# Mutating a minibinder against a Micromonosporaceae GNAT family N-acetyltransferase

The binder covers a patch of strands and loops on a GNAT family N-acetyltransferase from Micromonosporaceae, where nonpolar side chains lie among charged ones. The binder has 75 residues and meets this surface mainly through its first two helices. Nothing here was measured: structures and binding effects alike are computational predictions.

Target sequence: MQIRLDGDGLVLRPWAVHDLPQLVVIFDHPEMAHRLPVATPFDRAAAEAYLAKARASRDRLYLAVTDADDLARGEVMLNLVTGGIGYAVGPPYRGERLAARALRLLTAYADSIPGLPTTYLEIEADNTGSMATARAVGYRPTGDEPVVVDEGRRRLVLHRWERGGSVTPCTRS

Starting binder: SKAWLLRTLASYKGIDFSGLSEEEVKKAKRVLRKALHHQDMDLESLAEMIYRALEKEGVNPEFIENAREKFEANA

The predicted pose of the binder on its target:
Amino acid sequence: MQIRLDGDGLVLRPWAVHDLPQLVVIFDHPEMAHRLPVATPFDRAAAEAYLAKARASRDRLYLAVTDADDLARGEVMLNLVTGGIGYAVGPPYRGERLAARALRLLTAYADSIPGLPTTYLEIEADNTGSMATARAVGYRPTGDEPVVVDEGRRRLVLHRWERGGSVTPCTRS
Amino acid sequence: SKAWLLRTLASYKGIDFSGLSEEEVKKAKRVLRKALHHQDMDLESLAEMIYRALEKEGVNPEFIENAREKFEANA
């Protein structure tokens, strides 16, 4: 998959071998191990396995969040079947609204894909950073009961977020 | 197809919830959304997991049978 998205001072592009050091920088934090099913410690071997997984995926688009300097600072993921989106910014790179800018760009791209369901997020109630990011882009909680999933390390209670957060989904398409 | 099923679970489009109580709708939606976390299962296994989960929650058997017919028609 050779998707490249440019906008709002960002470049979203596939992970590459030269990103391996930044994959470690982004994901080797207790906070990432807490929220995501990533290896801990997230060392170079884990980064290589992650890159291989991202390249092999046919159903999920994994994009490095970079800018003109081509330095990866985070990741966005789009499920090309369901419209589910994930996002993460490496702890050293917080404070530039990168997650919100990347989420907005990816959401616009997803809206252009024929047949893809309206994009959605799943966020834990104590993840205030992710909720703030979602709101900044126009996502709102749907009010549905949360789902409980077992992610191996712990159980996650996930609340669904969609754009427009109303009783009915957007119907413009 | 499996892609059709997953899109349907993600959006609820094409699923007829009429005839279910408000409580049954909540339970059914919870089952469908939880199934989205098992996207790596083959189609038949995923569908069977959904039917069993709906039965376990006590959702109206007619709804479950209608869902089964719809999934088979779109295989």

Each step mutates the incumbent, the best design so far, and is judged against it. Mutations always refer to the binder.

## M49A and A67L

Together, M49A and A67L are predicted to be tolerated. The positions lie in helices 3 and 4, and neither holds a lasting contact with the target before or after, which may explain the indifference. The starting design remains the incumbent.

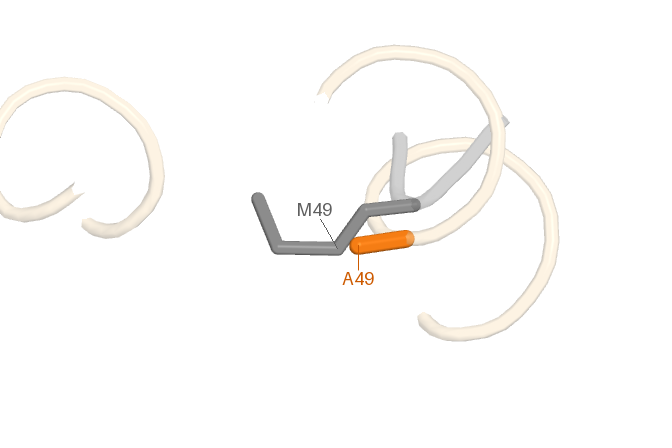
M49A, with no target residue near enough to draw; close-ups show old side chains in gray, new ones in orange and target residues in blue. Throughout, dashed lines are the polar contacts of just the one model drawn; only those that persist from model to model count as bonds in the text.

## R30W

R30W leaves predicted affinity about the same. In helix 2, arginine forms a salt bridge with target E145; tryptophan instead rests against E145 and V147 and hydrogen-bonds to the P146 backbone. The new contacts plausibly offset the lost charge pair. R30 stays.

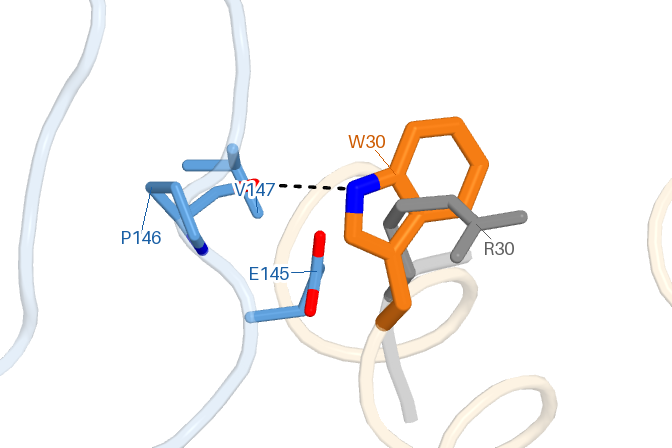
R30W with target E145, P146 and V147.

## L6F

With L6F, the design is predicted to bind worse. The helix 1 leucine sits against target V81, whereas phenylalanine only grazes V81 and T82. Elsewhere, binder R7 gains a hydrogen bond to the target's G115 backbone, and binder E23 approaches the like-charged target E145. The rigid ring seems to fit less well, and L6 is retained.

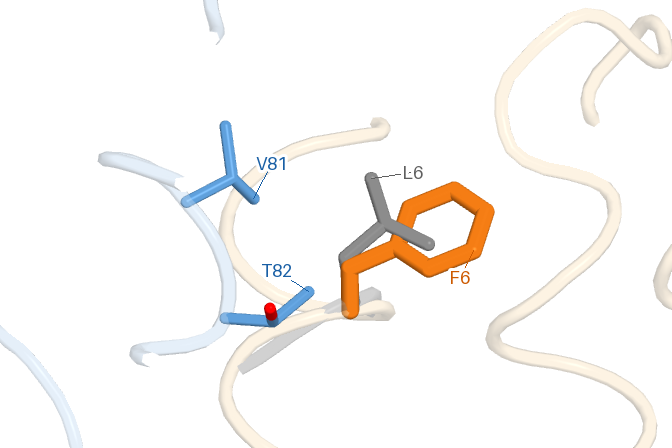
L6F with target V81 and T82.

## R33E and K34F

The helix 2 pair R33E and K34F is predicted to be severely damaging. Previously, R33 hydrogen-bonds to the target's E145 backbone and lies against V147 and R160, while K34 brushes V147 and V148. The variant cannot be placed reliably and is discarded. A glutamate near the acidic D144 and E145 could be repelled, but neither mutation is tested alone.

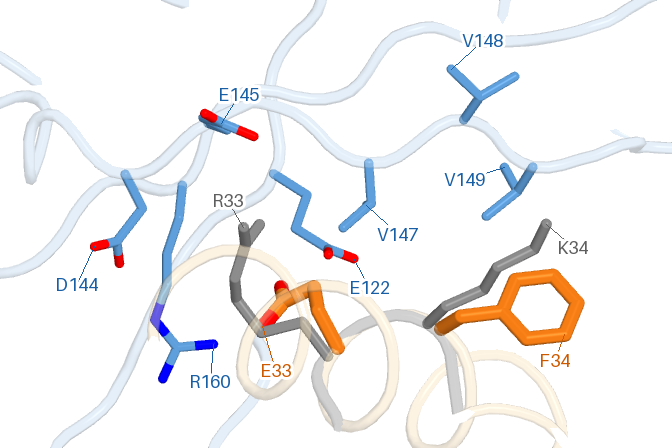
R33E and K34F laid onto the earlier pose, with target residues including D144, E145, V147 and R160.

## A10S and R33Q

Predicted affinity increases with A10S and R33Q. In helix 1, serine preserves alanine's packing with target T82 and P117 and its backbone hydrogen bond to R160, while adding a hydrogen bond to the T82 backbone. Glutamine gives up arginine's contacts with target E145 and V147, hydrogen-bonds to D144 and stays against R160.

Binder K34 also settles against target V147, and binder L36 against Y120, although binder E23 nears the acidic E145. A small hydroxyl may suit the exposed loop backbone, and a neutral amide may sit more easily beside the positive R160, but their contributions cannot be separated. Both enter the incumbent.

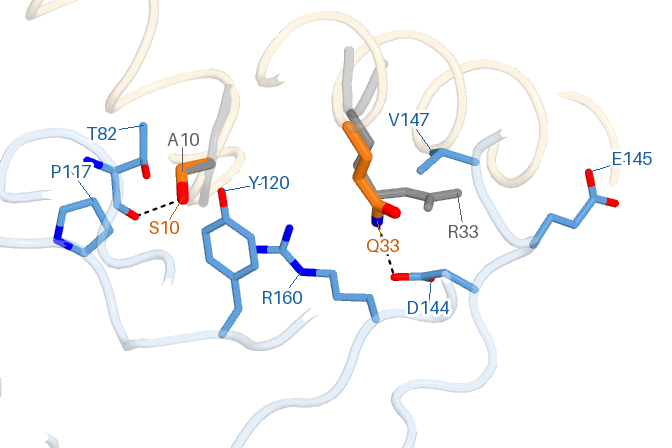
A10S and R33Q with target residues including T82, P117, D144 and R160.

## L36V

L36V is expected to hurt greatly. Leucine in helix 2 reaches target Y120; the shorter valine meets T82 instead, and binder S10 loses its packing against target P117. Leucine's reach to the aromatic ring may help seat both helices. L36 stays.

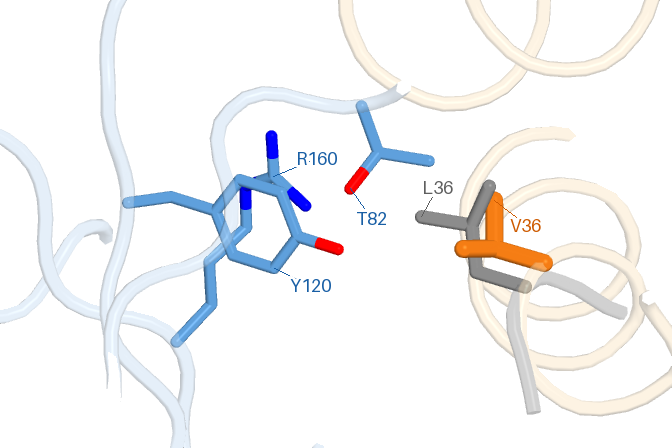
L36V with target T82, Y120 and R160.

## R30A and Q39Y

Combining R30A with Q39Y makes the design far less likely to bind, by the model. R30 supplies the salt bridge to target E145, and Q39, in a loop, hydrogen-bonds to target N79; the variant has no dependable pose. Alanine cannot offer the substitute contacts that tryptophan does, and tyrosine may be too bulky, so either could be responsible. Neither is kept.

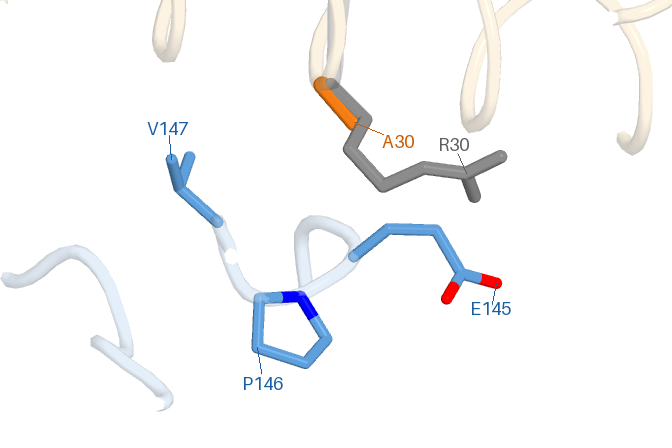
R30A with target E145, P146 and V147.

## L32F

L32F is predicted to be advantageous. Neither leucine nor phenylalanine at this helix 2 position touches the target consistently, so interface contacts do not explain the gain. Better packing within the binder is one untested possibility. F32 joins the incumbent.

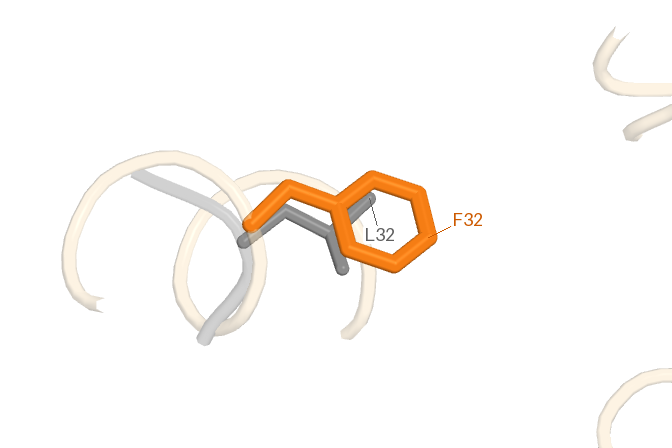
L32F, with no target residue near enough to draw.

## A67V

A67V makes little difference to predicted binding. Like alanine and the earlier leucine, valine at this helix 4 site forms no persistent target contact. The incumbent is unchanged.

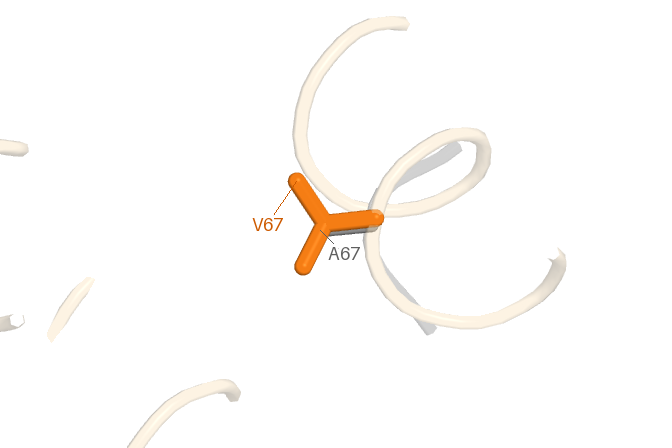
A67V, with no target residue near enough to draw.

## K26E and K34L

Predicted affinity decreases when K26E and K34L are made together in helix 2. K26 lies against target E145, so glutamate brings like charges together. L34 only skims target V147, V148 and V149, where lysine packs against V147. Binder R30 loses its salt bridge to E145, although binder E23 moves away from that residue. Repulsion and looser packing may both contribute, and both lysines stay.

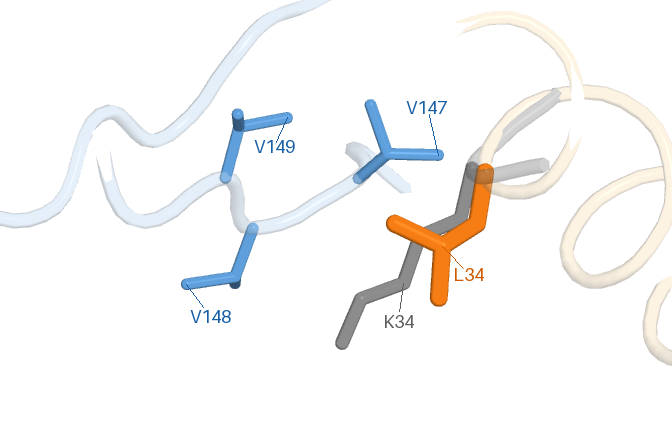
K34L with target V147, V148 and V149.

## Q39D

The design carrying Q39D is predicted to bind better. This loop position exchanges a hydrogen bond with target N79 for a salt bridge with target R60. The short acidic side chain probably gains by pairing with a positive charge that glutamine leaves unused. D39 is carried forward.

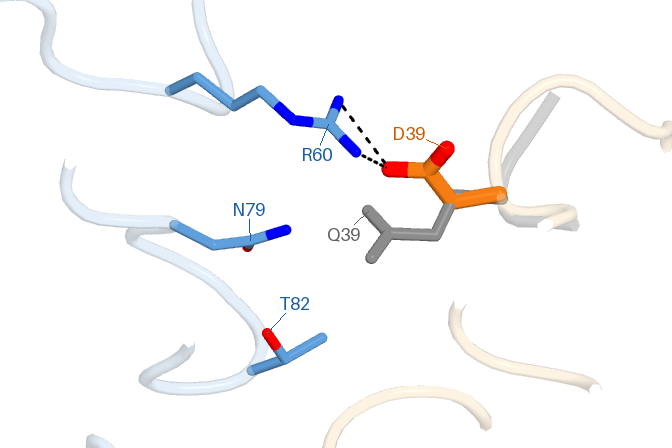
Q39D with target R60, N79 and T82.

## L6V

L6V causes a large decrease in predicted affinity. Leucine's contact with target V81 gives way to a complex too uncertain to interpret. Valine is shorter and less favorable in a helix; since the larger phenylalanine also fares worse, the site appears to need leucine's particular size and shape. L6 remains.

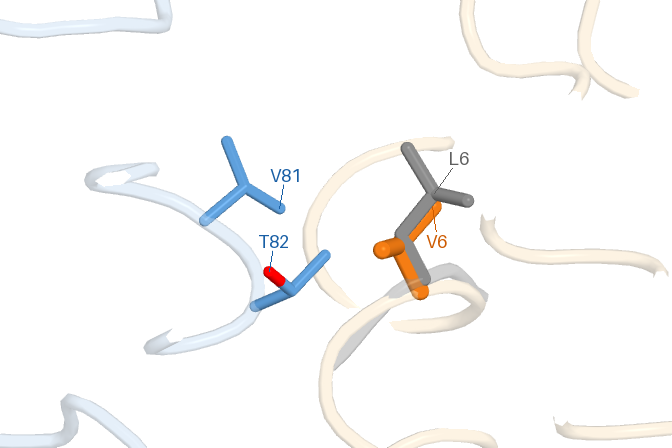
L6V with target V81 and T82.

## S10H and L36V

S10H with L36V is expected to hurt badly. In the incumbent, S10 nestles among target T82, P117 and R160, and L36 meets Y120; the variant yields no trustworthy placement. Histidine might crowd the serine site, but L36V alone is already very damaging in the model, so histidine's effect is unresolved. Both are dropped.

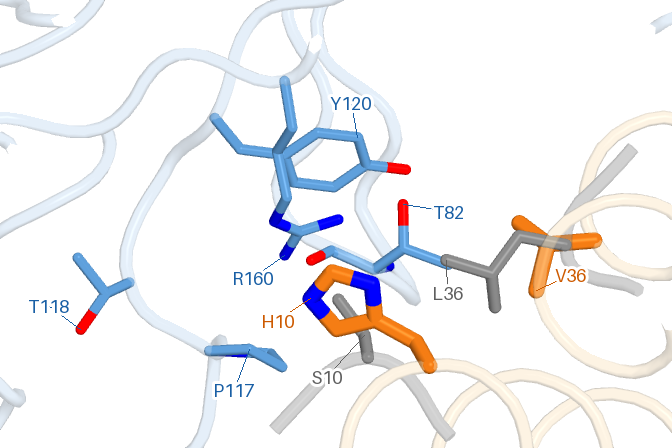
S10H and L36V with target residues including T82, P117, Y120 and R160.

## R7K

R7K is predicted to be neutral. Lysine in helix 1 lies against target V81 and P117 just as arginine does, suggesting that the aliphatic stem they share does the packing. The incumbent keeps R7.

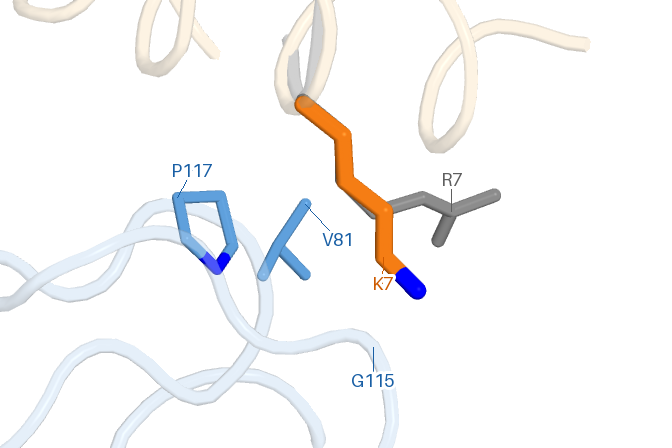
R7K with target V81, G115 and P117.

## S11N and K29F

By the model, S11N with K29F is much less likely to bind. Beforehand, S11 in helix 1 sits against target P117, and K29 in helix 2 lightly touches target D144. The variant's position is uncertain. Enlarging the serine or replacing a positive charge beside an acid could each be costly, and the pair is set aside.

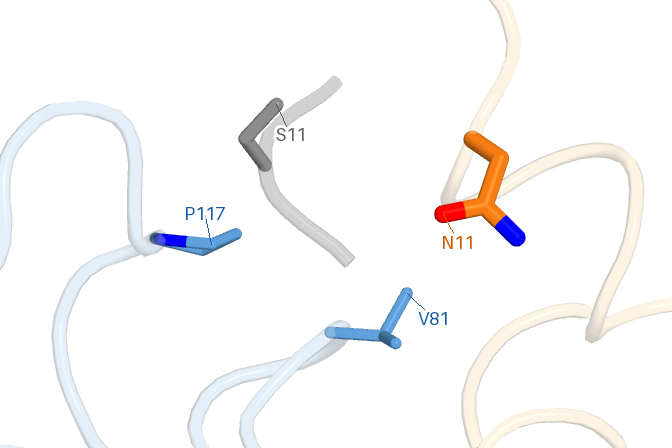
S11N laid onto the earlier pose, with target V81 and P117.

## S11R

S11R is predicted to be strongly damaging. Arginine leaves target P117, packs against T118 and E162, hydrogen-bonds to the T118 backbone and forms a salt bridge with E162. Binder Q33 also gains contact with target V147. However, the new arginine lies near the target's positive R160. Repulsion and the lost fit against P117 may outweigh the additions. S11 is retained.

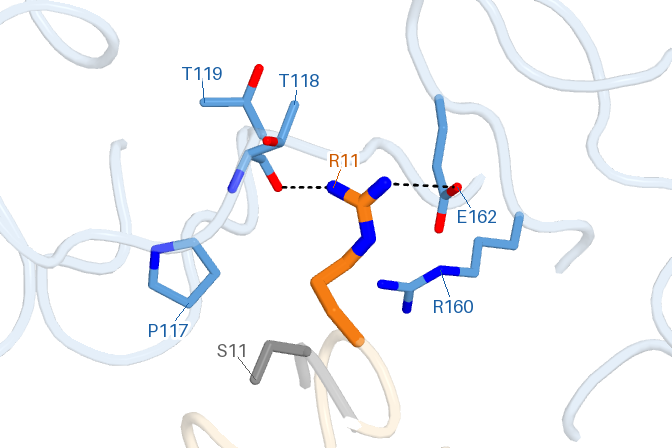
S11R with target residues including P117, T118, R160 and E162.

## K29L

With K29L, the design is predicted to bind far worse. Lysine's slight contact with target D144 is replaced by leucine packing against target P169, and binder K26 loses contact with target E145. Even without a salt bridge, lysine's charge may help hold helix 2 by this acidic loop, which would also fit the result with K29F. K29 stays.

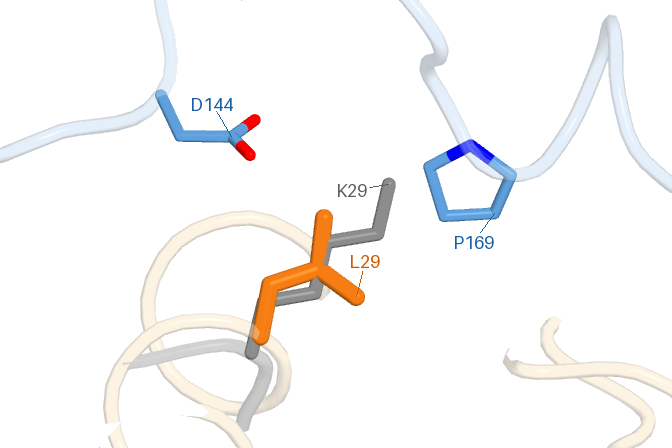
K29L with target D144 and P169.

## The resulting design and the target's preferences

The best design carries A10S, R33Q, L32F and Q39D. It is predicted to bind far better than the start, with a confidently modelled interface.

Final binder: SKAWLLRTLSSYKGIDFSGLSEEEVKKAKRVFQKALHHDDMDLESLAEMIYRALEKEGVNPEFIENAREKFEANA

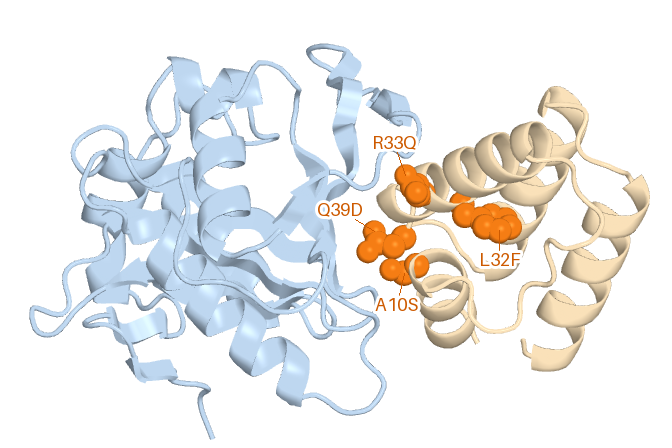
The final complex, with the target pale blue, the binder pale orange and side chains that differ from the start as orange spheres.

On helix 1, the predictions favor leucine at position 6 against target V81, arginine or lysine at 7 against V81 and P117, and small residues at 10 and 11 beside P117, with S10 hydrogen-bonding to the T82 backbone.

On helix 2, they favor lysines at 26 and 29 near the target's acidic D144 and E145, arginine or tryptophan at 30, and leucine at 36 against Y120. Q33, favored together with S10, meets target D144, and K34 rests against V147. Binder H37 hydrogen-bonds to target E122 but is never varied. Phenylalanine is preferred at 32 for reasons the contacts leave open, and aspartate at loop position 39 pairs with target R60.

The predictions argue against resizing L6, shortening L36, placing arginine at 11 or making position 29 hydrophobic. Acidic replacements facing target D144 and E145 also look unfavorable, although they are tested only alongside other mutations.